# Substitutions in a nanobody designed against a DUF3168 domain-containing protein

The surface covered by the binder comprised two helical stretches, a short strand and the adjoining loops of a DUF3168 domain-containing protein from Actinomycetes. The sequence used may represent a single domain.

Target sequence: MKSPDVKAVVMAALRALDVRVVSSRPDDGTKRFVRVVGTGGPGRRERIMQVVQLTISAYDTSTGRAASLAADVDALIRKLPSDQASPVSSIVWATTPQELPDPDTGSPRSVATYQLTATCR

Starting nanobody: ELQLVESGGGLVQAGGSLTVSCAASGFTFSNYLAGWSRQAPGKERELVAYIIFSTITLYEDTVKGRFTISRDNAKNTLYLQMNSLKPEDTAMYYCARDKNLETITWYWGQGTQVTVSG

Predicted starting complex, target first:
């Protein structure tokens, strides 16, 4: 299977927001970061198309700052399909970013889930 | 050996225009993310402009509309066209690309000085 690694593509693009982008929460005291987690999806439907679901959590020092970071993330994700060099071809659906403090740490965070398509053009 | 060489800086009058460029060797700008940052004396380095893939650009608010980032993949060169320059644009300009997955750790060159005077 030579499909693009959609999670990796999204993580790389999000670094343009000048923020640490991780798969796991940092344990070094960093307060402002974006976490990207694959959360499933229907999988491959066609030979040239992949469907991927990503949950993206924006963390900051306050709920307002976390929500602002999540809005920046949302705006960037929505630009990805407009670029022919991007393997992301569409957003199937997405939630509105929601303020959901981290249940384990209490850290301010805002969370959205995106279902994306990617093509091997 | 990764190398980034910025050039094209200089002294320019307020309201003028200048293009800085960054030539890369040992890697290509066709990767996902490349951009420009700047650092004025006594200030922290700040992001100026980034390009993702071929057309997705992000600009710091105070340069939006005045600066344009672009790349030429055939020449492996990144550009920043700066118009309507102001004294507050005076800074050392650094070409940047992602050194690793952390955004606070960028790989960049020695910089090129842009000085804007009245």
């Amino acid at each position: 299977m030579k499909s693009p690694d959609v999670k990796a593509v999204v993580m790389a693009a999000l670094r343009a927001l000048d923020v640490r982008v991780v798969s796991s929460r940092p344990d070094d005291g960093t307060k402002r970061f974006v976490r990207v987690v694959g959360t499933g999806g229907p999988g491959r439907r066609e030979r040239i198309m992949q469907v991927v679901q990503l949950t993206i959590s924006a963390y900051d020092t306050s709920t307002g700052r976390a929500a602002s970071l999540a809005a920046d993330v949302d705006a960037l994700i929505r630009k990805l399909p407009s670029d022919q060099a991007s393997p992301v071809s569409s957003i199937v659906w997405a939630t509105t970013p929601q303020e959901l403090p981290d249940p384990d740490t209490g850290s301010p965070r805002s969370v959205a889930t995106y279902q994306l398509t990617a093509t091997c053009r | 050996e990764l190398q980034l060489v910025e050039s094209g800086g200089g002294l320019v009058q307020a309201g003028g225009s200048l293009t800085v460029s960054c030539a890369a060797s040992g890697f290509t700008f066709s990767n996902y993310l490349a951009g420009w940052s700047r650092q004025a004396p006594g200030k922290e380095r700040e992001l100026v402009a980034y390009i993702i893939f071929s057309t997705i650009t992000l600009y710091e608010d105070t340069v939006k509309g005045r600066f344009t980032i672009s790349r030429d993949n055939a020449k492996n060169t990144l550009y920043l066209q700066m118009n309507s320059l102001k004294p507050e644009d005076t800074a050392m300009y650094y070409c940047a690309r992602d050194k690793n997955l952390e955004t606070i750790t960028w790989y960049w060159g020695q910089g090129t000085q842009v000085t804007v005077s009245g």

All structures and binding outcomes were computed, and none was tested experimentally. Residues were numbered sequentially along each chain, without an antibody scheme, and belong to the binder unless assigned to the target. Each mutant was built on, and compared with, the best design so far (the current lead). Initially this was the starting nanobody, which could not be placed reliably on the target.

1. Phe53Ile + Asp98Tyr + Asn100Asp + Thr103Val resulted in a predicted loss of binding. The set removed an aromatic ring from CDR2 and moved a negative charge within CDR3, but neither design had a dependable pose from which to read a cause.

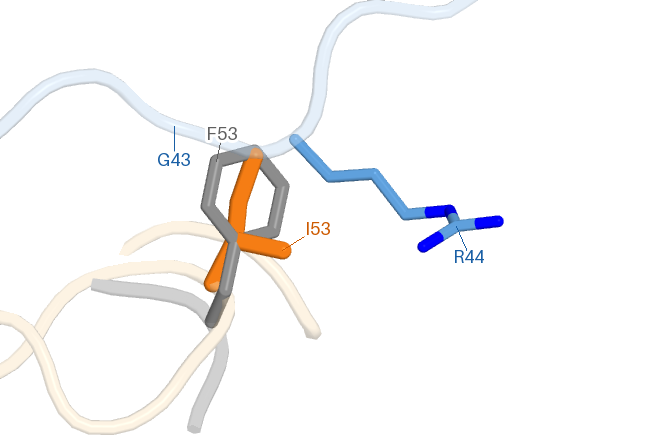
Phe53Ile near target Gly43 and Arg44, with the old side chain in gray, the new one in orange and target residues in blue. Throughout, dashed lines are the polar contacts of just the one model drawn; the text counts only contacts that most of the models share.

2. The binder bearing Phe29Leu + Asn31Ser + Leu58Tyr + Glu102Asp was predicted to stick to the target worse than the current lead. Three side chains in CDR1 and CDR3 shrank and one in CDR2 grew. The binding mode remained unresolved.

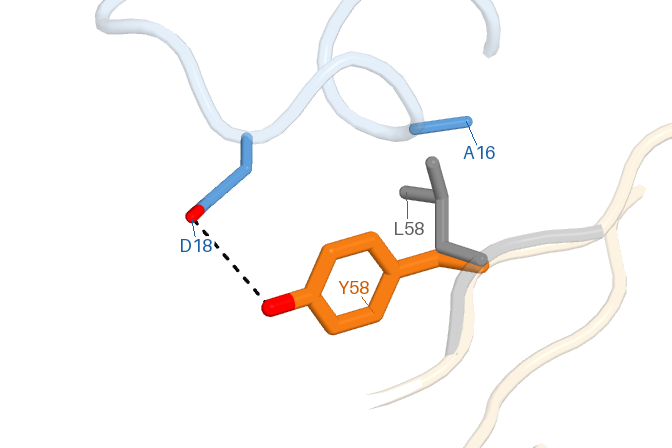
Leu58Tyr beside target Ala16 and Asp18.

3. Leu33Tyr + Thr57Tyr + Asp98Glu + Trp106Gln weakened modelled binding. CDR1 and CDR2 each gained an aromatic side chain while CDR3 lost one, but no trustworthy contacts were available to explain the result.

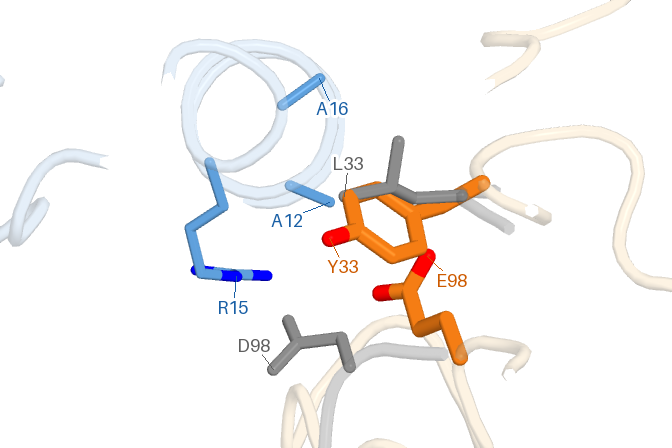
Leu33Tyr and Asp98Glu with target Ala12, Arg15 and Ala16.

4. The Ile56Met + Leu101Phe + Glu102Ser mutant was expected to be less able to bind. It exchanged a branched CDR2 side chain for a flexible one, and in CDR3 added a ring and removed a carboxylate. Its placement was also uncertain.

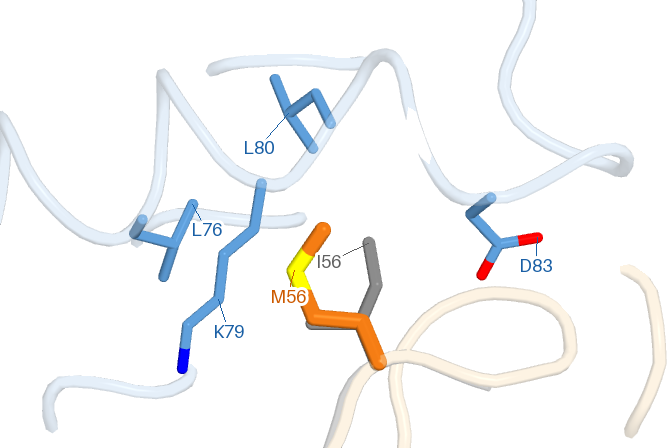
Ile56Met with target Leu76, Lys79, Leu80 and Asp83.

5. After Tyr32Met + Ile56Lys, the binder was predicted to hold the target more loosely than the current lead did. Ile56 had again been replaced, this time by a charged residue, although its effect could not be separated from that of the CDR1 substitution.

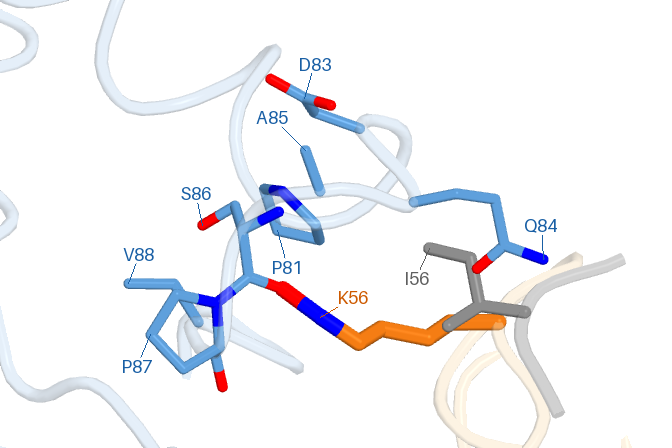
Ile56Lys near target Pro81, Asp83 and Gln84.

6. Given Ile52Leu + Phe53Leu + Thr103Ile, the binder was computed to bind worse. Both CDR2 positions stayed hydrophobic, so shape or aromaticity may have mattered there, but no reliable pose supported this inference.

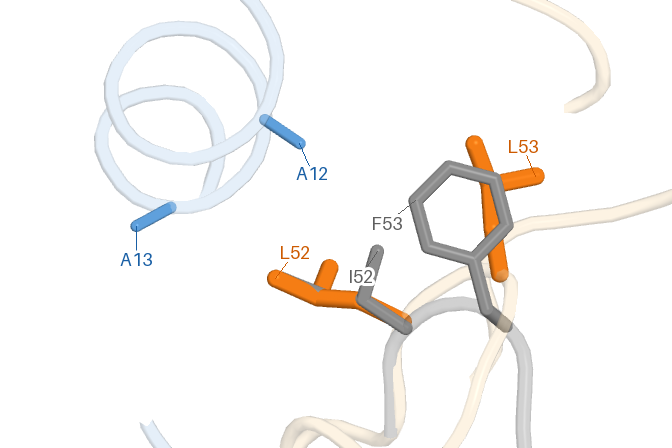
Phe53Leu and Ile52Leu near target Ala12 and Ala13.

7. Asn31Asp + Asn100Asp produced essentially no change in predicted binding. Two amides, in CDR1 and CDR3, became carboxylates of similar size. The pose stayed undefined, and the pair was not carried forward.

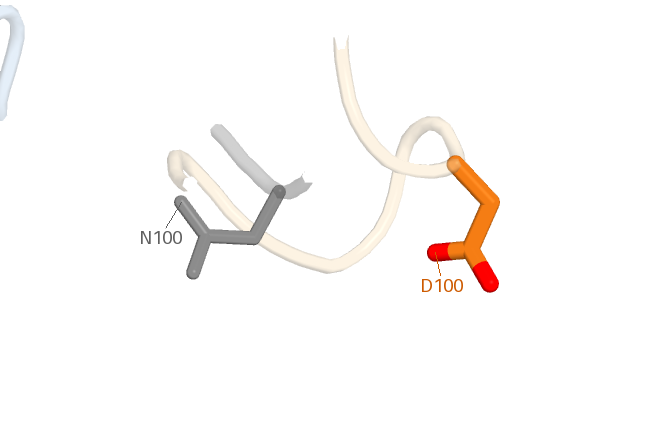
Asn100Asp, with no target residue near enough to be drawn.

8. The binder bearing Tyr50Phe + Ser54His + Thr55Asp + Asp98Glu was expected to adhere less well than the current lead. CDR2 lost three hydroxyl groups, all potential hydrogen-bond partners, but the complex was too uncertain to show whether they had been used.

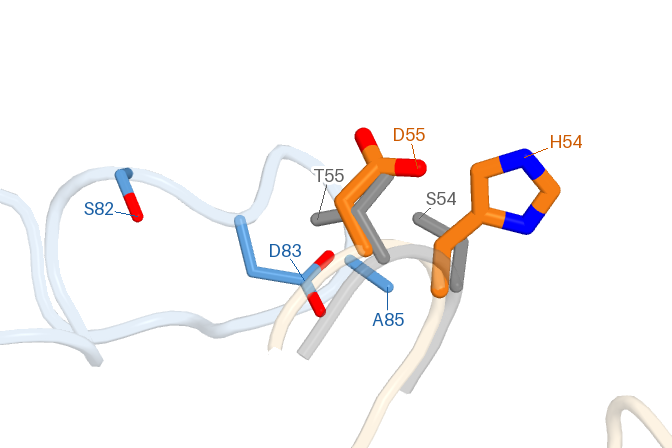
Thr55Asp and Ser54His with target Ser82, Asp83 and Ala85.

9. Asn100His + Leu101Ile left modelled binding about unchanged. These CDR3 substitutions kept one position polar and the other aliphatic, and did not settle the pose. The starting nanobody remained the current lead.

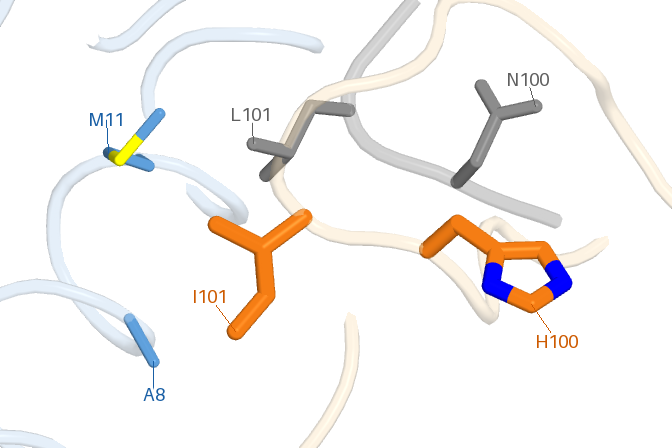
Leu101Ile and Asn100His near target Ala8 and Met11.

10. The Tyr32Lys + Phe53Met + Thr103Tyr mutant was predicted to be less able to bind. Aromatic rings were removed from CDR1 and CDR2 and one was added to CDR3, again without interpretable contacts.

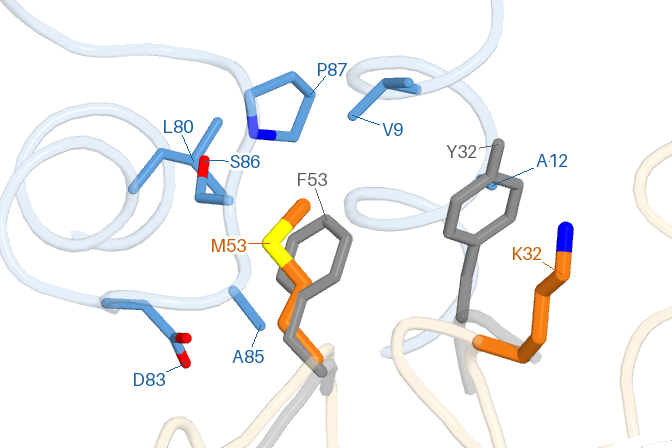
Phe53Met and Tyr32Lys with target Val9, Ala12, Leu80 and Pro87.

11. After Tyr32Phe + Ile104Asn, the binder was predicted to hold the target more tightly than the current lead did. A well-defined pose emerged, in which Asn104 of CDR3 lay against target Arg15 and formed a hydrogen bond with it, something an isoleucine side chain cannot do. Phe32 of CDR1 made no persistent target contact, so any benefit of losing its hydroxyl was presumably indirect, perhaps through loop conformation. Neither substitution was tested alone, and both were carried forward.

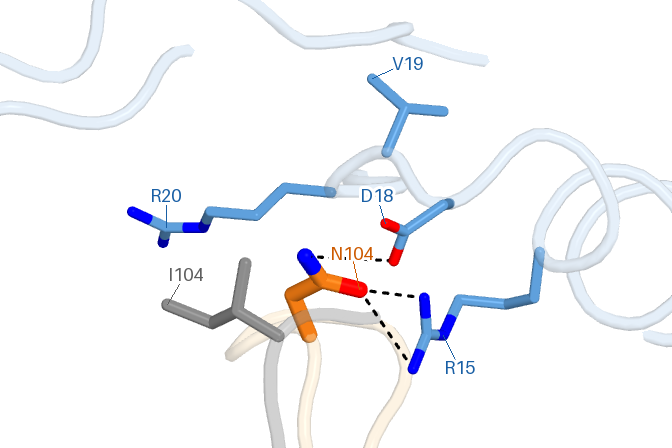
Ile104Asn with target Arg15, Asp18, Val19 and Arg20.

12. Given Thr55Ser + Trp106Val, the binder was expected to bind worse. In the current lead, Thr55 of CDR2 hydrogen-bonded to target Asp83 through both backbone and side chain, and Trp106 of CDR3 rested against target Arg15. The mutant could no longer be placed reliably. Serine retained the hydroxyl, so the missing threonine methyl or the exchange of an indole for valine may have been responsible.

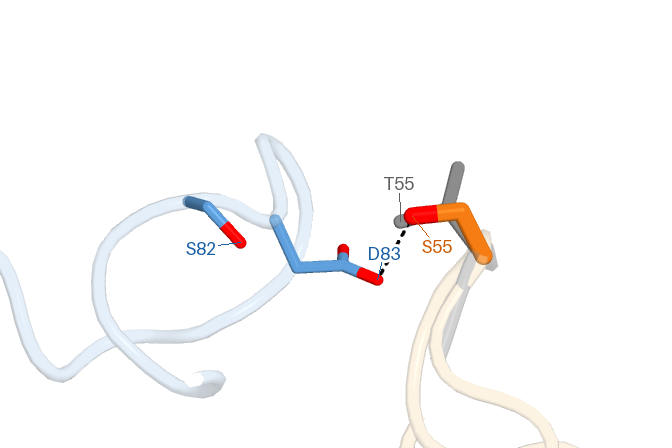
Thr55Ser beside target Ser82 and Asp83.

13. Leu33Met + Tyr50Ile + Phe53Leu + Trp106Tyr resulted in a computed loss of binding. Leu33 had contacted target Arg15 and Ala16, Tyr50 had grazed target Ala16, and Trp106 had lain against target Arg15. Phe53 had fitted between target Val9 and the target loop bearing Asp83, Ala85, Ser86 and Pro87. Leucine plausibly filled that space less well, but the mutant had no dependable pose and any of its substitutions could have contributed.

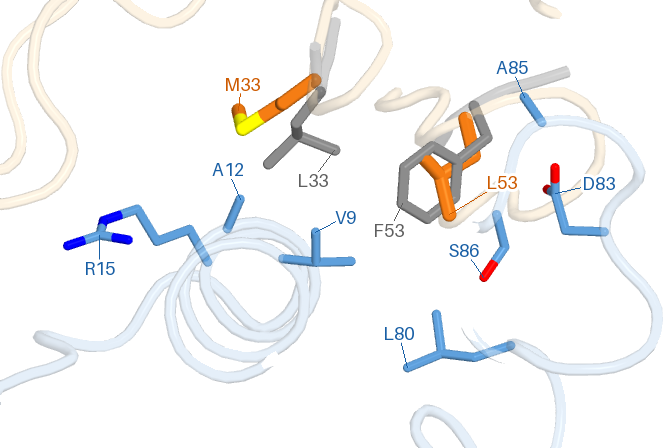
Phe53Leu and Leu33Met with target Val9, Arg15, Leu80 and Asp83.

14. The binder bearing Asn31Asp + Ala34Thr + Trp106Glu was predicted to stick far better than the current lead, and replaced it. In CDR1, Asp31 met target Val9, whereas Asn31 had lacked a steady partner. Position 34 had no stable target contact before or after, and Glu106 gave up the tryptophan's contact with target Arg15. The pose also shifted: Ile52 moved from target Ala16 and Leu76 to target Ala12, Phe53 reached target Leu80, and Thr55 replaced Ile56 in packing against target Asp83. This reseating of CDR2 may have mattered more than the one new contact in CDR1.

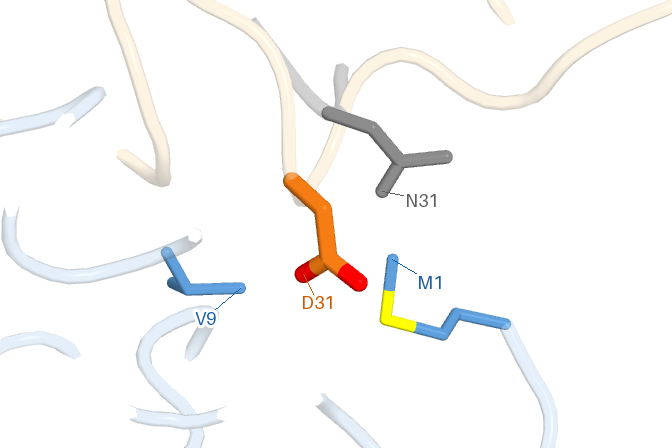
Asn31Asp with target Met1 and Val9.

15. Phe32Tyr + Asn104Ile + Glu106Trp greatly weakened predicted binding. All three restored starting residues, and the defined pose was lost. None of these positions had steadily touched the target in the current lead, where Asn104 no longer held target Arg15. Direct contacts therefore did not explain the loss, and an effect on loop structure was possible.

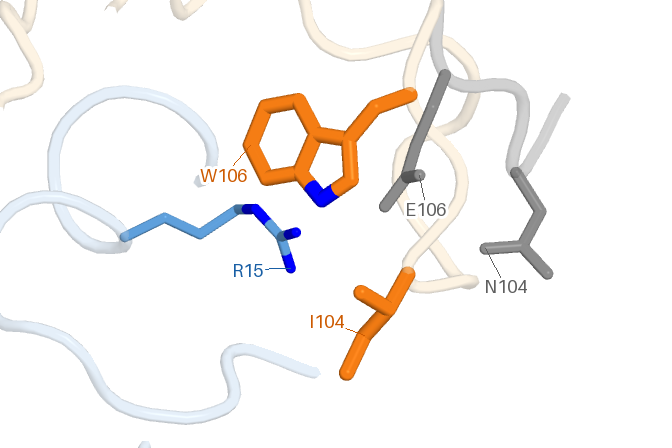
Asn104Ile and Glu106Trp near target Arg15.

16. The Asp31Ile + Ser54Asn + Leu58Ser + Leu101Gln mutant was expected to be far less able to bind. Ile31 only brushed target Val9 and Ala85, whereas Asp31 had packed against the valine. Asn54 kept the backbone hydrogen bond to target Asp83 but lost the one made by the serine hydroxyl. Leu58 had covered target Ala16 and Asp18, while Ser58 scarcely reached the alanine. Gln101 traded the leucine's packing against target Met11 and Arg15 for a backbone hydrogen bond to that arginine. These losses across all three loops probably added up.

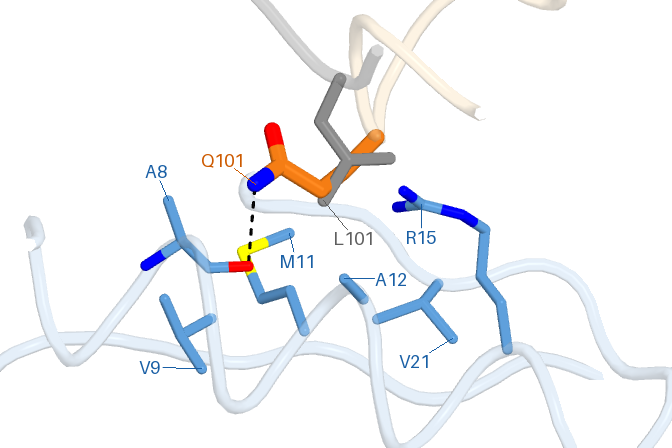
Leu101Gln with target Met11, Ala12, Arg15 and Val21.

17. After Ser30Tyr + Leu58Asn + Asn104Ile + Glu106Trp, the binder was predicted to hold the target more tightly than the current lead did, and all four were kept. Asn58 stayed against target Ala16 and hydrogen-bonded to its backbone, which the shorter serine of mutant 16 had not done. Tyr50 now packed against target Ala16 and Asp18 and hydrogen-bonded to the aspartate, which Leu58 had previously covered, while Phe53 lost contact with target Asp83. The new polar contacts were a plausible source of the gain. Position 30 merely exchanged a glancing contact with target Ala85 for one with target Arg121, Ile104 grazed target Arg20, and Trp106 had no steady partner. Because Asn104Ile + Glu106Trp was tolerated here, Phe32Tyr became the likelier cause of the loss in mutant 15, although compensation could not be excluded.

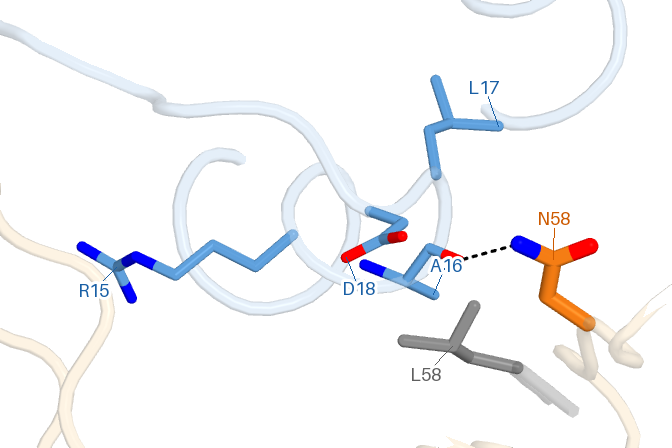
Leu58Asn with target Arg15, Ala16, Leu17 and Asp18.

Mutant 17 was the best design overall, with a confidently modelled interface and far better predicted binding than the starting nanobody. Its net substitutions were Ser30Tyr + Asn31Asp + Tyr32Phe + Ala34Thr + Leu58Asn.

Final sequence: ELQLVESGGGLVQAGGSLTVSCAASGFTFYDFLTGWSRQAPGKERELVAYIIFSTITNYEDTVKGRFTISRDNAKNTLYLQMNSLKPEDTAMYYCARDKNLETITWYWGQGTQVTVSG

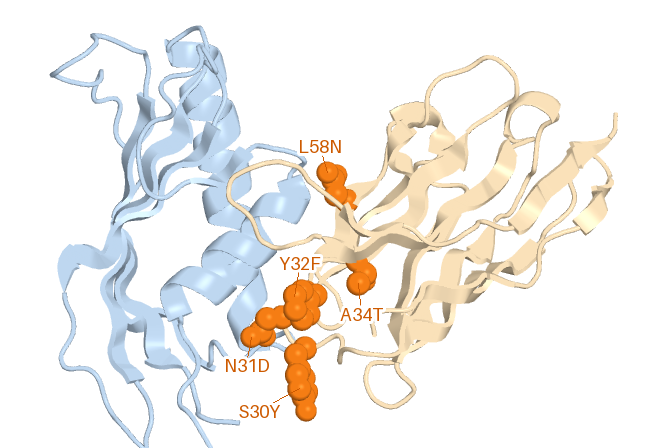
The final complex, with the target in pale blue, the binder in pale orange and side chains differing from the start as orange spheres.

Overall, the predictions favored a hydrophobic center in CDR2. Aromatic Phe53 lay against target Val9, Leu80 and Ala85 to Pro87, branched Ile52 against target Ala12 and Ala13, and Ile56 against target Leu76, Lys79 and Leu80. Hydrogen-bond donors flanked this center: small Ser54 and Thr55 at target Asp83, Tyr50 at target Asp18, and Asn58 at the backbone of target Ala16. In CDR1, Asp31 met target Val9, and aliphatic Leu33 covered target Arg15 and Ala16.

In CDR3, the favored contacts were largely polar. Target Arg15 received a salt bridge from Asp98 and hydrogen bonds from Asn100 and the Leu101 backbone. Glu102 hydrogen-bonded to target Arg20 and Ser23 while lying against target Met11 and Val22.

The predictions disfavored every mutant that replaced Phe53, Ser54, Thr55, Ile56, Asp98 or Glu102, and appeared to prefer phenylalanine to tyrosine at position 32 despite its lack of steady target contact. Since substitutions were always made in groups, these preferences at single positions remained inferences.